Client: The target is a TIGR03085 family protein from Nocardioidaceae: MQPMSRSERSALCNSALEAGQDAPTLCEGWSVKDLVVHLVVRERHPLGATGIVAPPLSFLTTRTSRALARQDFTALVERVRSGPPVWSPMALPPVERAANTLEFFVHHEDVRRAAPSWEPRELTTTEQGALWRSLAVAGRGAVRSSGVPVQLRWPGAPEGTGATTLRSGADPVVVSGEPSEVAMLLLGRDQHRGVTVEGPPDGVRRLRGSDLGL

The starting nanobody, numbered sequentially, is: EVQLVESGGGLVQPGGSLRLSCAASGFNFDLYGMSWVRQAPGKGLEWVATISALSGTTDYVDSVKGRFTISRDNAKKSLYLQMNSLRAEDTAVYYCAAHGFGLFFLGARKYYRGQGTLVTVSS

This is the structural model for those sequences.
């Protein structure tokens, strides 16, 4: 059985080739090719899954990115598809595994949902469950800057698994919806469907006004 | 500290040309998409042009296509807007903007905008 991060990696690569290198993405200012270069560089960083790049290494990242941007798009996409040769997603620490799963899912949607018309994909309960577990682990970082207590609800969850707390506190803001759509919201994308955000008005306003994402 | 400093604005007659520059510092310029936005007197911000981060893919609002050219020099960390065939309706404060994420997907979305440079097109 493939982990969701591996299947989403392949699907992202297929969608990138279909859209073409000059197509927009939801990452404003990044074409599809820029996003693909980002993924290649991200996987070569020693601490890539942590989401933070040490300042002394930034010049190497820039040099590598410039060099990769001059290469053939199809070749770059195939480098992403092949993945990191020395790592298995299943061998990563839990936070890094969750970040990797969310990264490929949401970047795939960054390509798909930049089209003039888009609909959410129909994911299986197993796939939504993988995203749910990833949100429960990595999602705490995504809401940290808000300073607001946050709970997630998944109405369609298997019995007993549809609630999780990202940040403890009184009177939490409750974000409800399918894990795929909740992920889009929590990582700062406006292109989501069927997500409700309920709670004290000040808490909702602070969450929506914060820099969501890691 | 992130800084975006625009220059090159001024007074020009209709049909004339100006070249705007934006010097960037304090962030990894190569990894940010860059844009020009403008604000005409009494109006909201209008997106003018974007150039993508590494690939250099450009896009323009319809009203400036064929007249304006956006470009960037990553070695100099600079963004440019060549404005030709200027019209009175191009009068605005022009802002340099940067759009990006951290090196990793889970990084927070980043947006920076400069203080602007005034372009006045008047006969």
């Amino acid at each position: 059985m493939q982990p969701m991060s591996r299947s989403e990696r392949s699907a992202l690569c297929n969608s990138a080739l279909e859209a073409g290198q000059d197509a927009p993405t939801l990452c404003e200012g990044w074409s599809v090719k820029d996003l693909v270069v980002h993924l290649v560089v991200r996987e070569r960083h020693p601490l890539g899954a942590t989401g933070i790049v040490a300042p002394p290494l930034s010049f190497l990242t820039t040099r590598t990115s410039r060099a990769l941007a001059r290469q053939d798009f199809t070749a770059l996409v195939e480098r992403v598809r092949s993945g990191p040769p020395v790592w298995s997603p299943m061998a990563l620490p839990p936070v890094e595994r969750a970040a990797n799963t969310l990264e490929f899912f949401v970047h795939h949607e960054d390509v798909r949902r930049a089209a003039p018309s888009w609909e959410p994909r129909e994911l299986t309960t197993t796939e939504q469950g993988a995203l749910w577990r990833s949100l429960a682990v990595a999602g705490r970082g995504a809401v940290r800057s808000s300073g607001v207590p946050v709970q997630l609800r998944w109405p369609g969850a298997p019995e007993g698994t549809g609630a999780t707390t990202l940040r403890s506190g009184a009177d939490p803001v409750v974000v409800s919806g399918e894990p795929s759509e909740v992920a889009m919201l929590l990582l700062g994308r406006d292109q989501h469907r069927g997500v409700t955000v309920e709670g004290p008005p000040d808490g909702v306003r602070r969450l929506r006004g914060s820099d969501l994402g890691l | 500290e992130v800084q975006l400093v625009e220059s090159g604005g001024g007074l020009v007659q209709p049909g004339g040309s100006l070249r705007l520059s934006c010097a960037a510092s304090g962030f990894n310029f190569d990894l940010y998409g860059m844009s020009w936005v403008r604000q005409a007197p009494g109006k909201g911000l209008e997106w003018v042009a974007t150039i993508s981060a590494l690939s250099g893919t450009t896009d323009y609002v319809d009203s400036v296509k064929g007249r304006f050219t956006i470009s960037r020099d990553n070695a100099k960390k600079s963004l440019y807007l060549q404005m030709n065939s200027l019209r009175a309706e191009d009068t605005a404060v022009y802002y340099c903007a940067a759009h990006g994420f951290g090196l990793f997907f889970l990084g927070a979305r980043k947006y920076y905008r400069g203080q602007g440079t005034l372009v006045t097109v008047s006969s």

Consultant: All structures and binding effects here are computed predictions, not experimental measurements.

Client: What does A53G do in the binder's CDR2?

Consultant: It is predicted to destabilize the complex. Ala53 uses its backbone to hydrogen-bond with the target's Asp34 and Gly29 backbone, whereas glycine hardly meets either residue. Glycine has the same backbone groups, so the methyl may help hold the loop in position. The starting design remains the incumbent, the best so far.

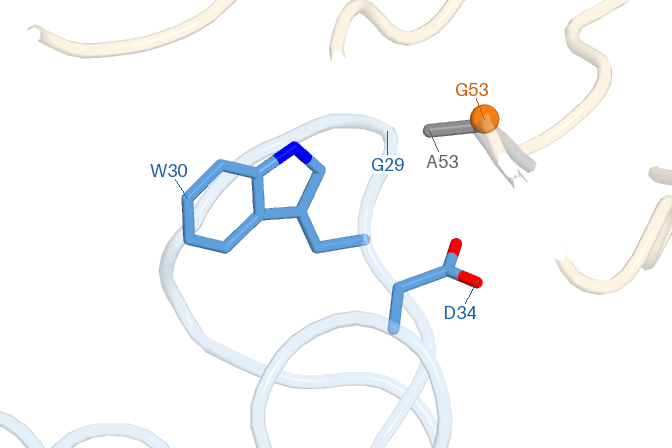
A53G is shown with the old residue gray, the new one orange, and target Gly29, Trp30 and Asp34 blue. Here and below, any dashes link polar atoms that lie close in one sampled model; the text follows the consensus of the predictions, so the two can differ.

Client: How about L54R+A108S?

Consultant: Predicted affinity falls sharply. Leu54 in CDR2 lies against the target's Val37, Ser65 and Ala69, with a backbone hydrogen bond to Asp34, while Ala108 in CDR3 touches target Asp211. The mutant cannot be placed reliably. Arginine may suit leucine's largely nonpolar patch poorly, but either swap could be responsible.

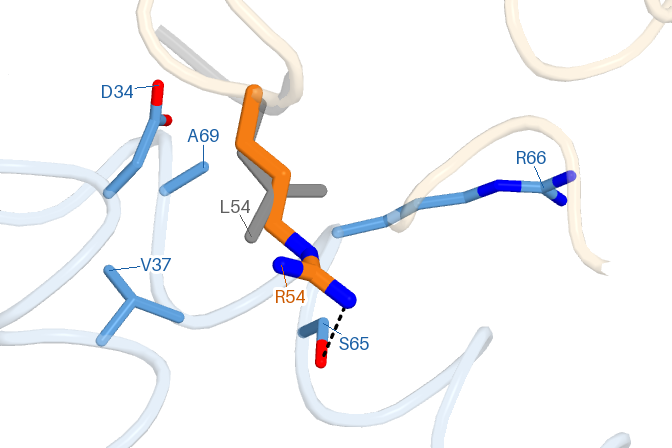
L54R is shown with target Asp34, Val37, Ser65 and Ala69.

Client: And T57V, in CDR2?

Consultant: This swap is expected to enhance affinity. Valine replaces threonine's hydroxyl with a methyl, giving up a hydrogen bond to target Asp22 while staying against it. In CDR3, Leu103 gains contact with target Ser58, Phe105 reaches target Leu214, and Arg109 hydrogen-bonds to the target's Gly188 backbone. The lost bond may have been worth little in competition with water. T57V is carried forward in the new incumbent.

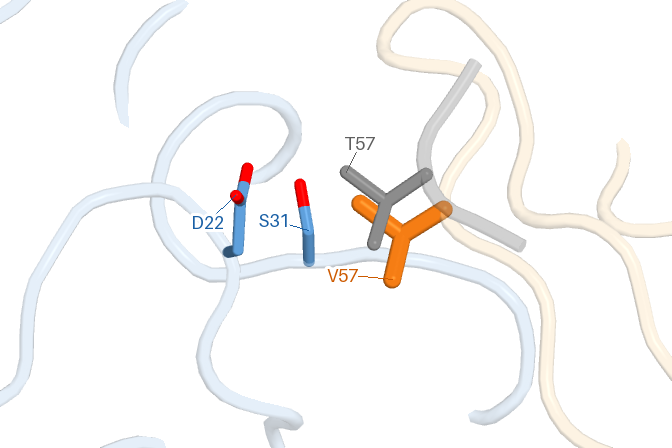
T57V appears beside target Asp22 and Ser31.

Client: What happens with G33T?

Consultant: It brings a large predicted loss. Gly33 in CDR1 only grazes target Gly29, and with threonine there is no dependable model of the complex. A branched side chain may not fit, or the loop may need glycine's backbone freedom.

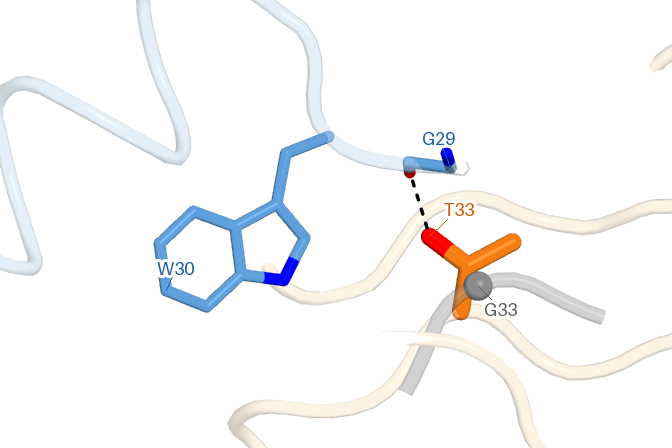
G33T is drawn with target Gly29 and Trp30.

Client: What about a lysine in CDR2, A53K?

Consultant: Predicted affinity falls. Lys53 keeps the backbone bond to target Gly29 and adds contact with Trp30 and Asp34. However, the binder's Leu31 loses its backbone hydrogen bond to target Trp30, and Phe105 leaves target Leu214. Accommodating the long side chain seems to disturb other contacts.

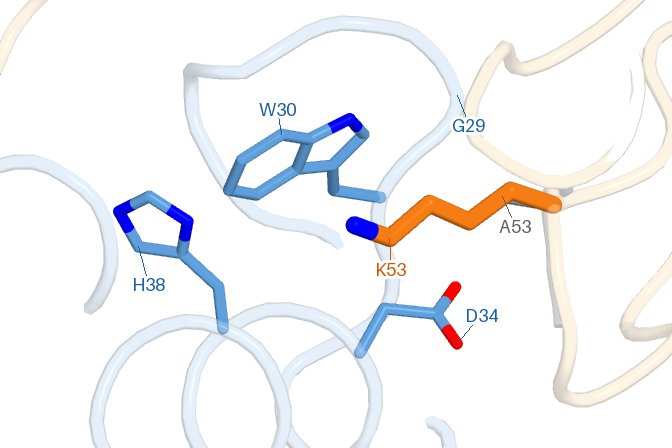
A53K is shown among target Gly29, Trp30, Asp34 and His38.

Client: How does D30E+V57H fare?

Consultant: The pair is predicted to destabilize the complex greatly. Glu30 in CDR1 retains aspartate's contact with target Thr62 and its salt bridge to Arg66. His57 rests against target Asp22, as valine does. These contacts neither explain the loss nor single out a swap.

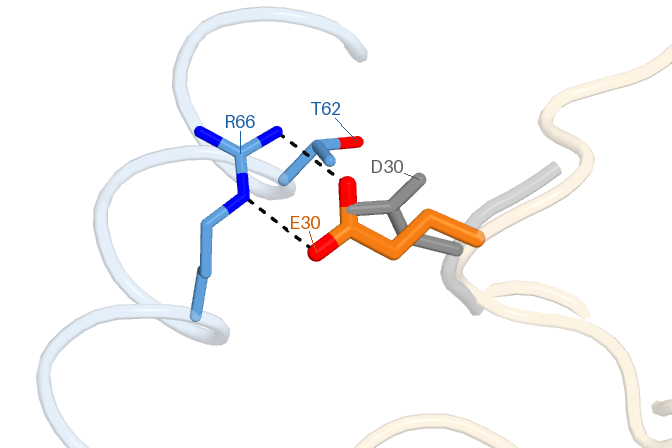
D30E appears with target Thr62 and Arg66.

Client: And A53Q?

Consultant: It is expected to reduce affinity severely. Ala53 pairs backbone to backbone with target Gly29, but the glutamine mutant has no trustworthy placement. Taken with glycine and lysine, this suggests a close approach that favors a small side chain over a long one or none.

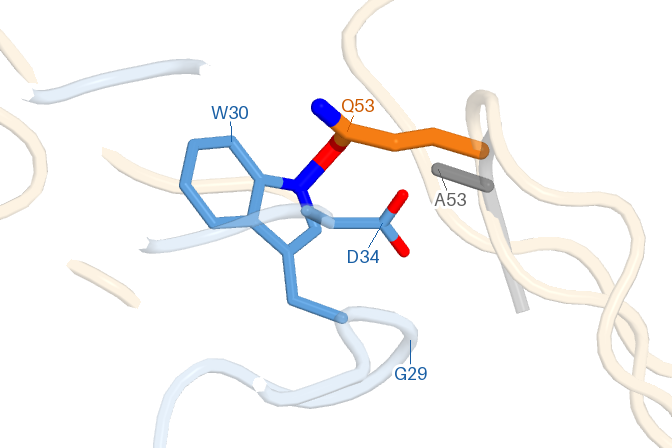
A53Q is drawn beside target Gly29, Trp30 and Asp34.

Client: What comes of L54Y+A108T?

Consultant: A large predicted loss. The model is too uncertain to say what replaces Leu54's contacts with target Val37, Ser65 and Ala69, or Ala108's with target Asp211. Both swaps add bulk and a hydroxyl, so crowding at either site is plausible.

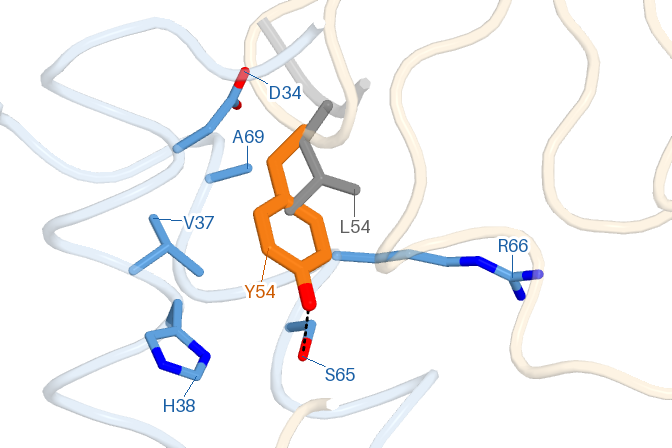
L54Y is shown with target Asp34, Val37, His38, Ser65 and Ala69.

Client: How about A53N+L106K?

Consultant: Predicted affinity falls steeply, and no convincing binding arrangement emerges. In the incumbent, Leu106 of CDR3 nestles among the target's Leu102, Glu103, Val106, His107 and Leu187, and bonds to the backbone of Leu214. Lysine would bring charge into a largely hydrophobic site, while asparagine could crowd the approach to target Gly29. Their effects cannot be separated.

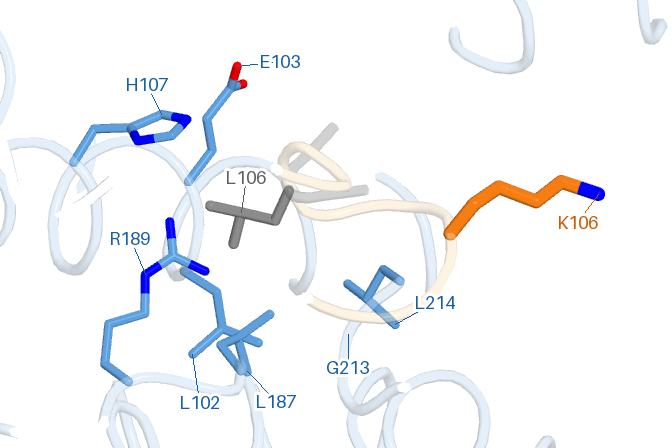
L106K is laid onto the incumbent's pose, near target Leu102, Glu103, His107, Leu187 and Leu214.

Client: What does G33A do?

Consultant: It is predicted to destabilize the complex strongly. Glycine's faint contact with target Gly29 gives way to a binder that cannot be positioned with confidence. Since even a methyl is costly, as threonine is, this position probably needs glycine's size or backbone geometry.

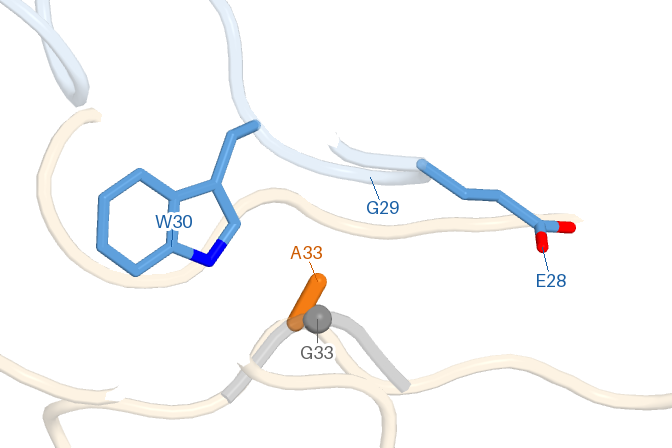
G33A appears alongside target Glu28, Gly29 and Trp30.

Client: And F105Q+R109Y, both in CDR3?

Consultant: Together they are expected to reduce affinity greatly. Phe105 contacts the target's Arg42, Ala99, Asn100, Glu103 and Leu214, and Arg109 bonds to the target's Gly188 backbone. The mutant's binding mode is unresolved. Losing the ring at one site or the charged hydrogen-bond donor at the other cannot be judged separately, and the incoming side chains may themselves fit poorly.

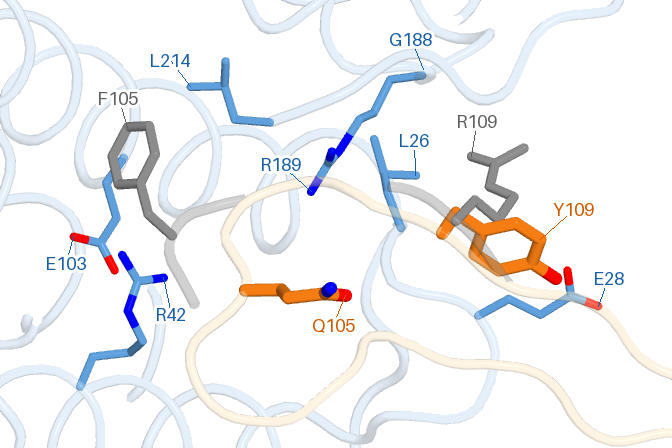
F105Q+R109Y is laid onto the incumbent's pose, with target Glu28, Arg42, Glu103, Gly188 and Leu214.

Client: What is the effect of H99G?

Consultant: The predicted loss is large. His99 in CDR3 lies against target Glu28 and hydrogen-bonds to it, while glycine scarcely reaches it. The swap likely deprives that carboxylate of a good partner and may also loosen the loop.

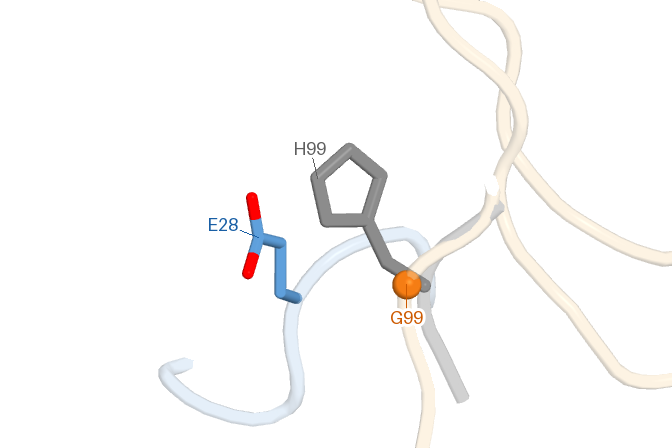
H99G is shown with target Glu28.

Client: How does S55M fare in CDR2?

Consultant: Predicted affinity falls a long way. Ser55's hydroxyl hydrogen-bonds to target Ser31 and Asp34. Methionine keeps a backbone bond to Asp34 and touches both it and target Lys33, but loses the hydroxyl's bonds. Nonpolar bulk appears a poor substitute on this polar patch.

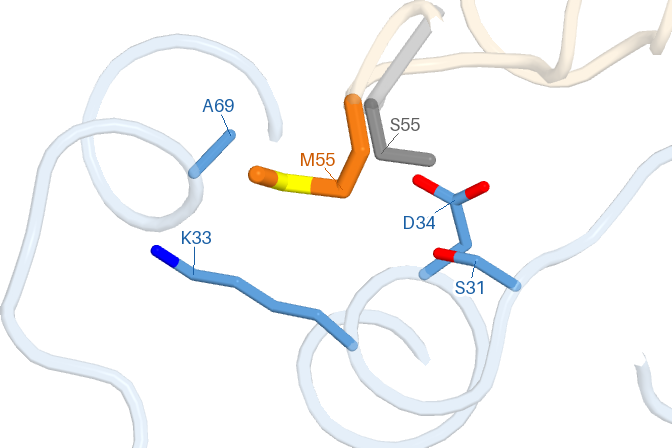
S55M is drawn with target Ser31, Lys33, Asp34 and Ala69.

Client: What about D30S?

Consultant: It is predicted to destabilize the complex. The salt bridge to target Arg66 becomes a hydrogen bond, and packing against Thr62 and Arg66 goes. Framework Asn74 gains a backbone bond to that arginine, but Leu103 and Phe105 part from target Ser58 and Leu214. A negative charge here seems useful.

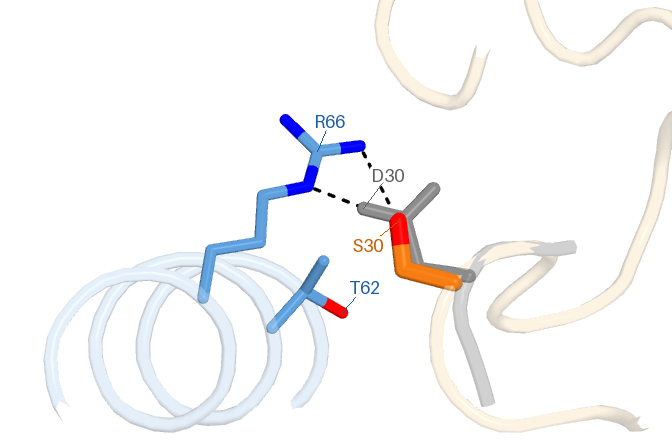
D30S appears beside target Thr62 and Arg66.

Client: What does L54K+H99T give?

Consultant: It gives a large predicted loss, with no reliable picture of the bound mutant. Lysine would put charge where Leu54 meets target Val37, Ser65 and Ala69, and threonine may be too short to replace His99's bond to target Glu28. Either could be enough. Arginine, tyrosine and lysine at position 54 all accompany large predicted losses, though always alongside another swap.

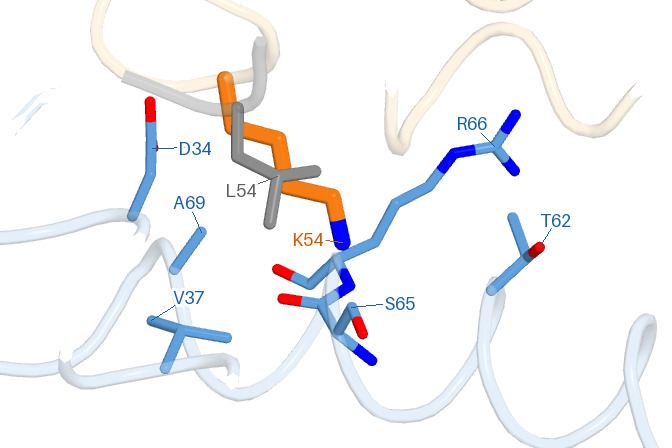
L54K is laid onto the incumbent's pose, near target Asp34, Val37, Ser65 and Ala69.

Client: And D30E alone?

Consultant: Predicted affinity is essentially unchanged, so the incumbent stays. Glutamate preserves the salt bridge to target Arg66 and the contact with Thr62. The binder's Ser52 gains a hydrogen bond to target Asp34 as Leu54 loses its own, and Leu103 leaves target Ser58. Either acid seems to serve, which points to histidine as the likely trouble in D30E+V57H.

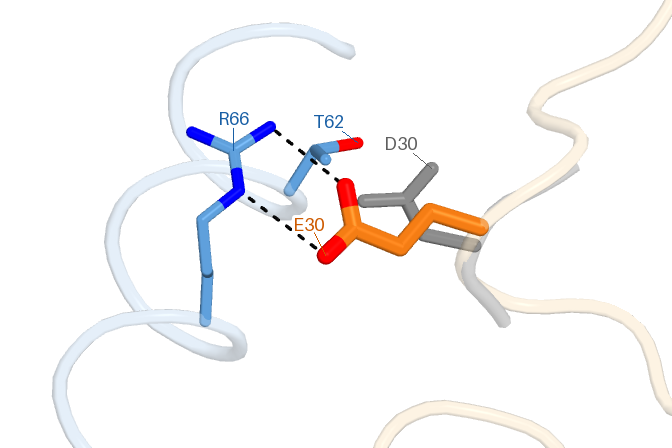
D30E is shown with target Thr62 and Arg66.

Client: How about N28I+S52T?

Consultant: Predicted affinity rises. In CDR1, Asn28 only brushes target Ser58 and Thr62, whereas isoleucine settles against Ser58. In CDR2, Ser52 skims target Gly29, Ser31 and Asp34, while threonine rests on Gly29. Framework Asn74 adds a backbone bond to target Arg66, although Leu103 and Phe105 lose touch with target Ser58 and Leu214. Both swaps may fill small gaps with nonpolar surface, but neither can be credited alone. They join T57V in the new incumbent.

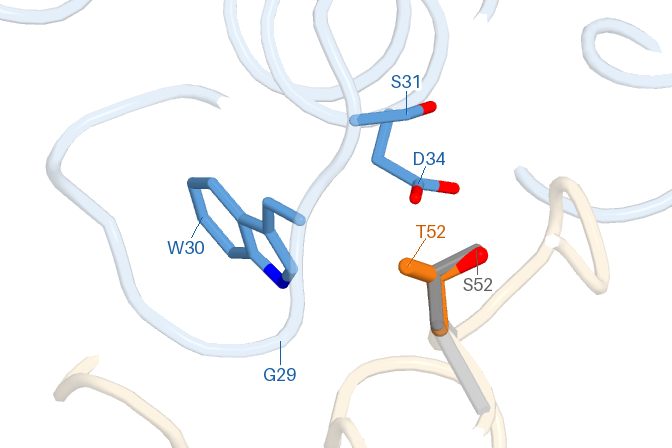
S52T is drawn with target Gly29, Trp30, Ser31 and Asp34.

Client: What happens with F105G?

Consultant: It is predicted to stabilize the complex. The ring's contacts with target Arg42 and Glu103 disappear, and Gly105 forms a backbone hydrogen bond to target Arg189. The binder's Phe101 now meets target Gly188 and Arg189, and Leu54 reaches target His38. In exchange, His99 no longer lies against target Glu28, and Leu106 leaves target Leu102 and Val106. Glycine may give CDR3 the room or flexibility to settle differently, which glutamine would not necessarily offer. The swap is carried forward.

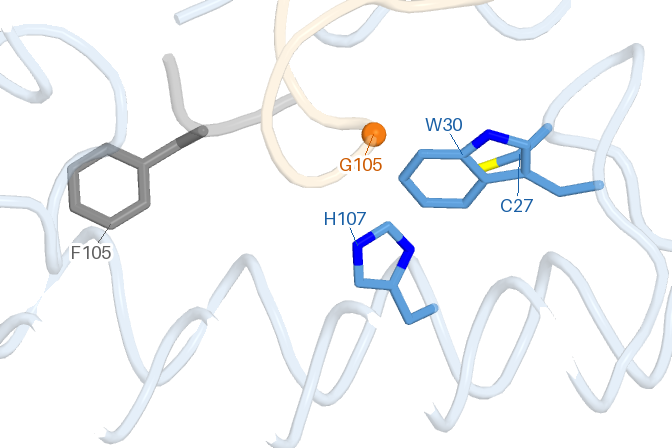
F105G is shown with the old binder laid onto the new pose, beside target Cys27, Trp30 and His107.

Client: Which design ranks best overall?

Consultant: The mutant carrying N28I+S52T+T57V+F105G, which shows a large predicted gain over the start and has a confidently modelled interface. Its sequence is: EVQLVESGGGLVQPGGSLRLSCAASGFIFDLYGMSWVRQAPGKGLEWVATITALSGVTDYVDSVKGRFTISRDNAKKSLYLQMNSLRAEDTAVYYCAAHGFGLFGLGARKYYRGQGTLVTVSS

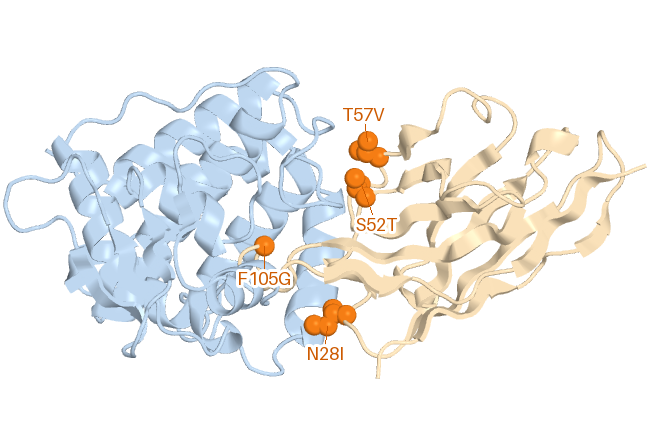
The whole final complex is shown with the target pale blue, the binder pale orange, and the side chains that differ from the start as orange spheres.

Client: What does this target want from a binder?

Consultant: The predictions favor a compact CDR2 fitted against target Gly29, Ser31 and Asp34. That means alanine at binder position 53, serine's hydroxyl at 55, and probably leucine at 54, with valine preferred at 57 beside target Asp22. In CDR1 they favor glycine at 33 and an acid at 30 to pair with target Arg66. The binder's Ile28 and Thr52 are supported as a pair.

In CDR3, the favored design has glycine at 105 and a hydrophobic Leu106 against target Glu103, His107 and Leu187. Its Arg109 forms salt bridges with target Glu28 and Asp190, and its Lys110 with target Asp211. Histidine is favored at 99, though that evidence comes from designs that still carry Phe105.

The predictions argue against adding a side chain at 33, lengthening or removing the one at 53, placing nonpolar bulk at 55, or dropping the charge at 30. Charged or aromatic residues at 54, histidine at 57 and lysine at 106 also look unfavorable, with less certainty because each appears only with a second swap.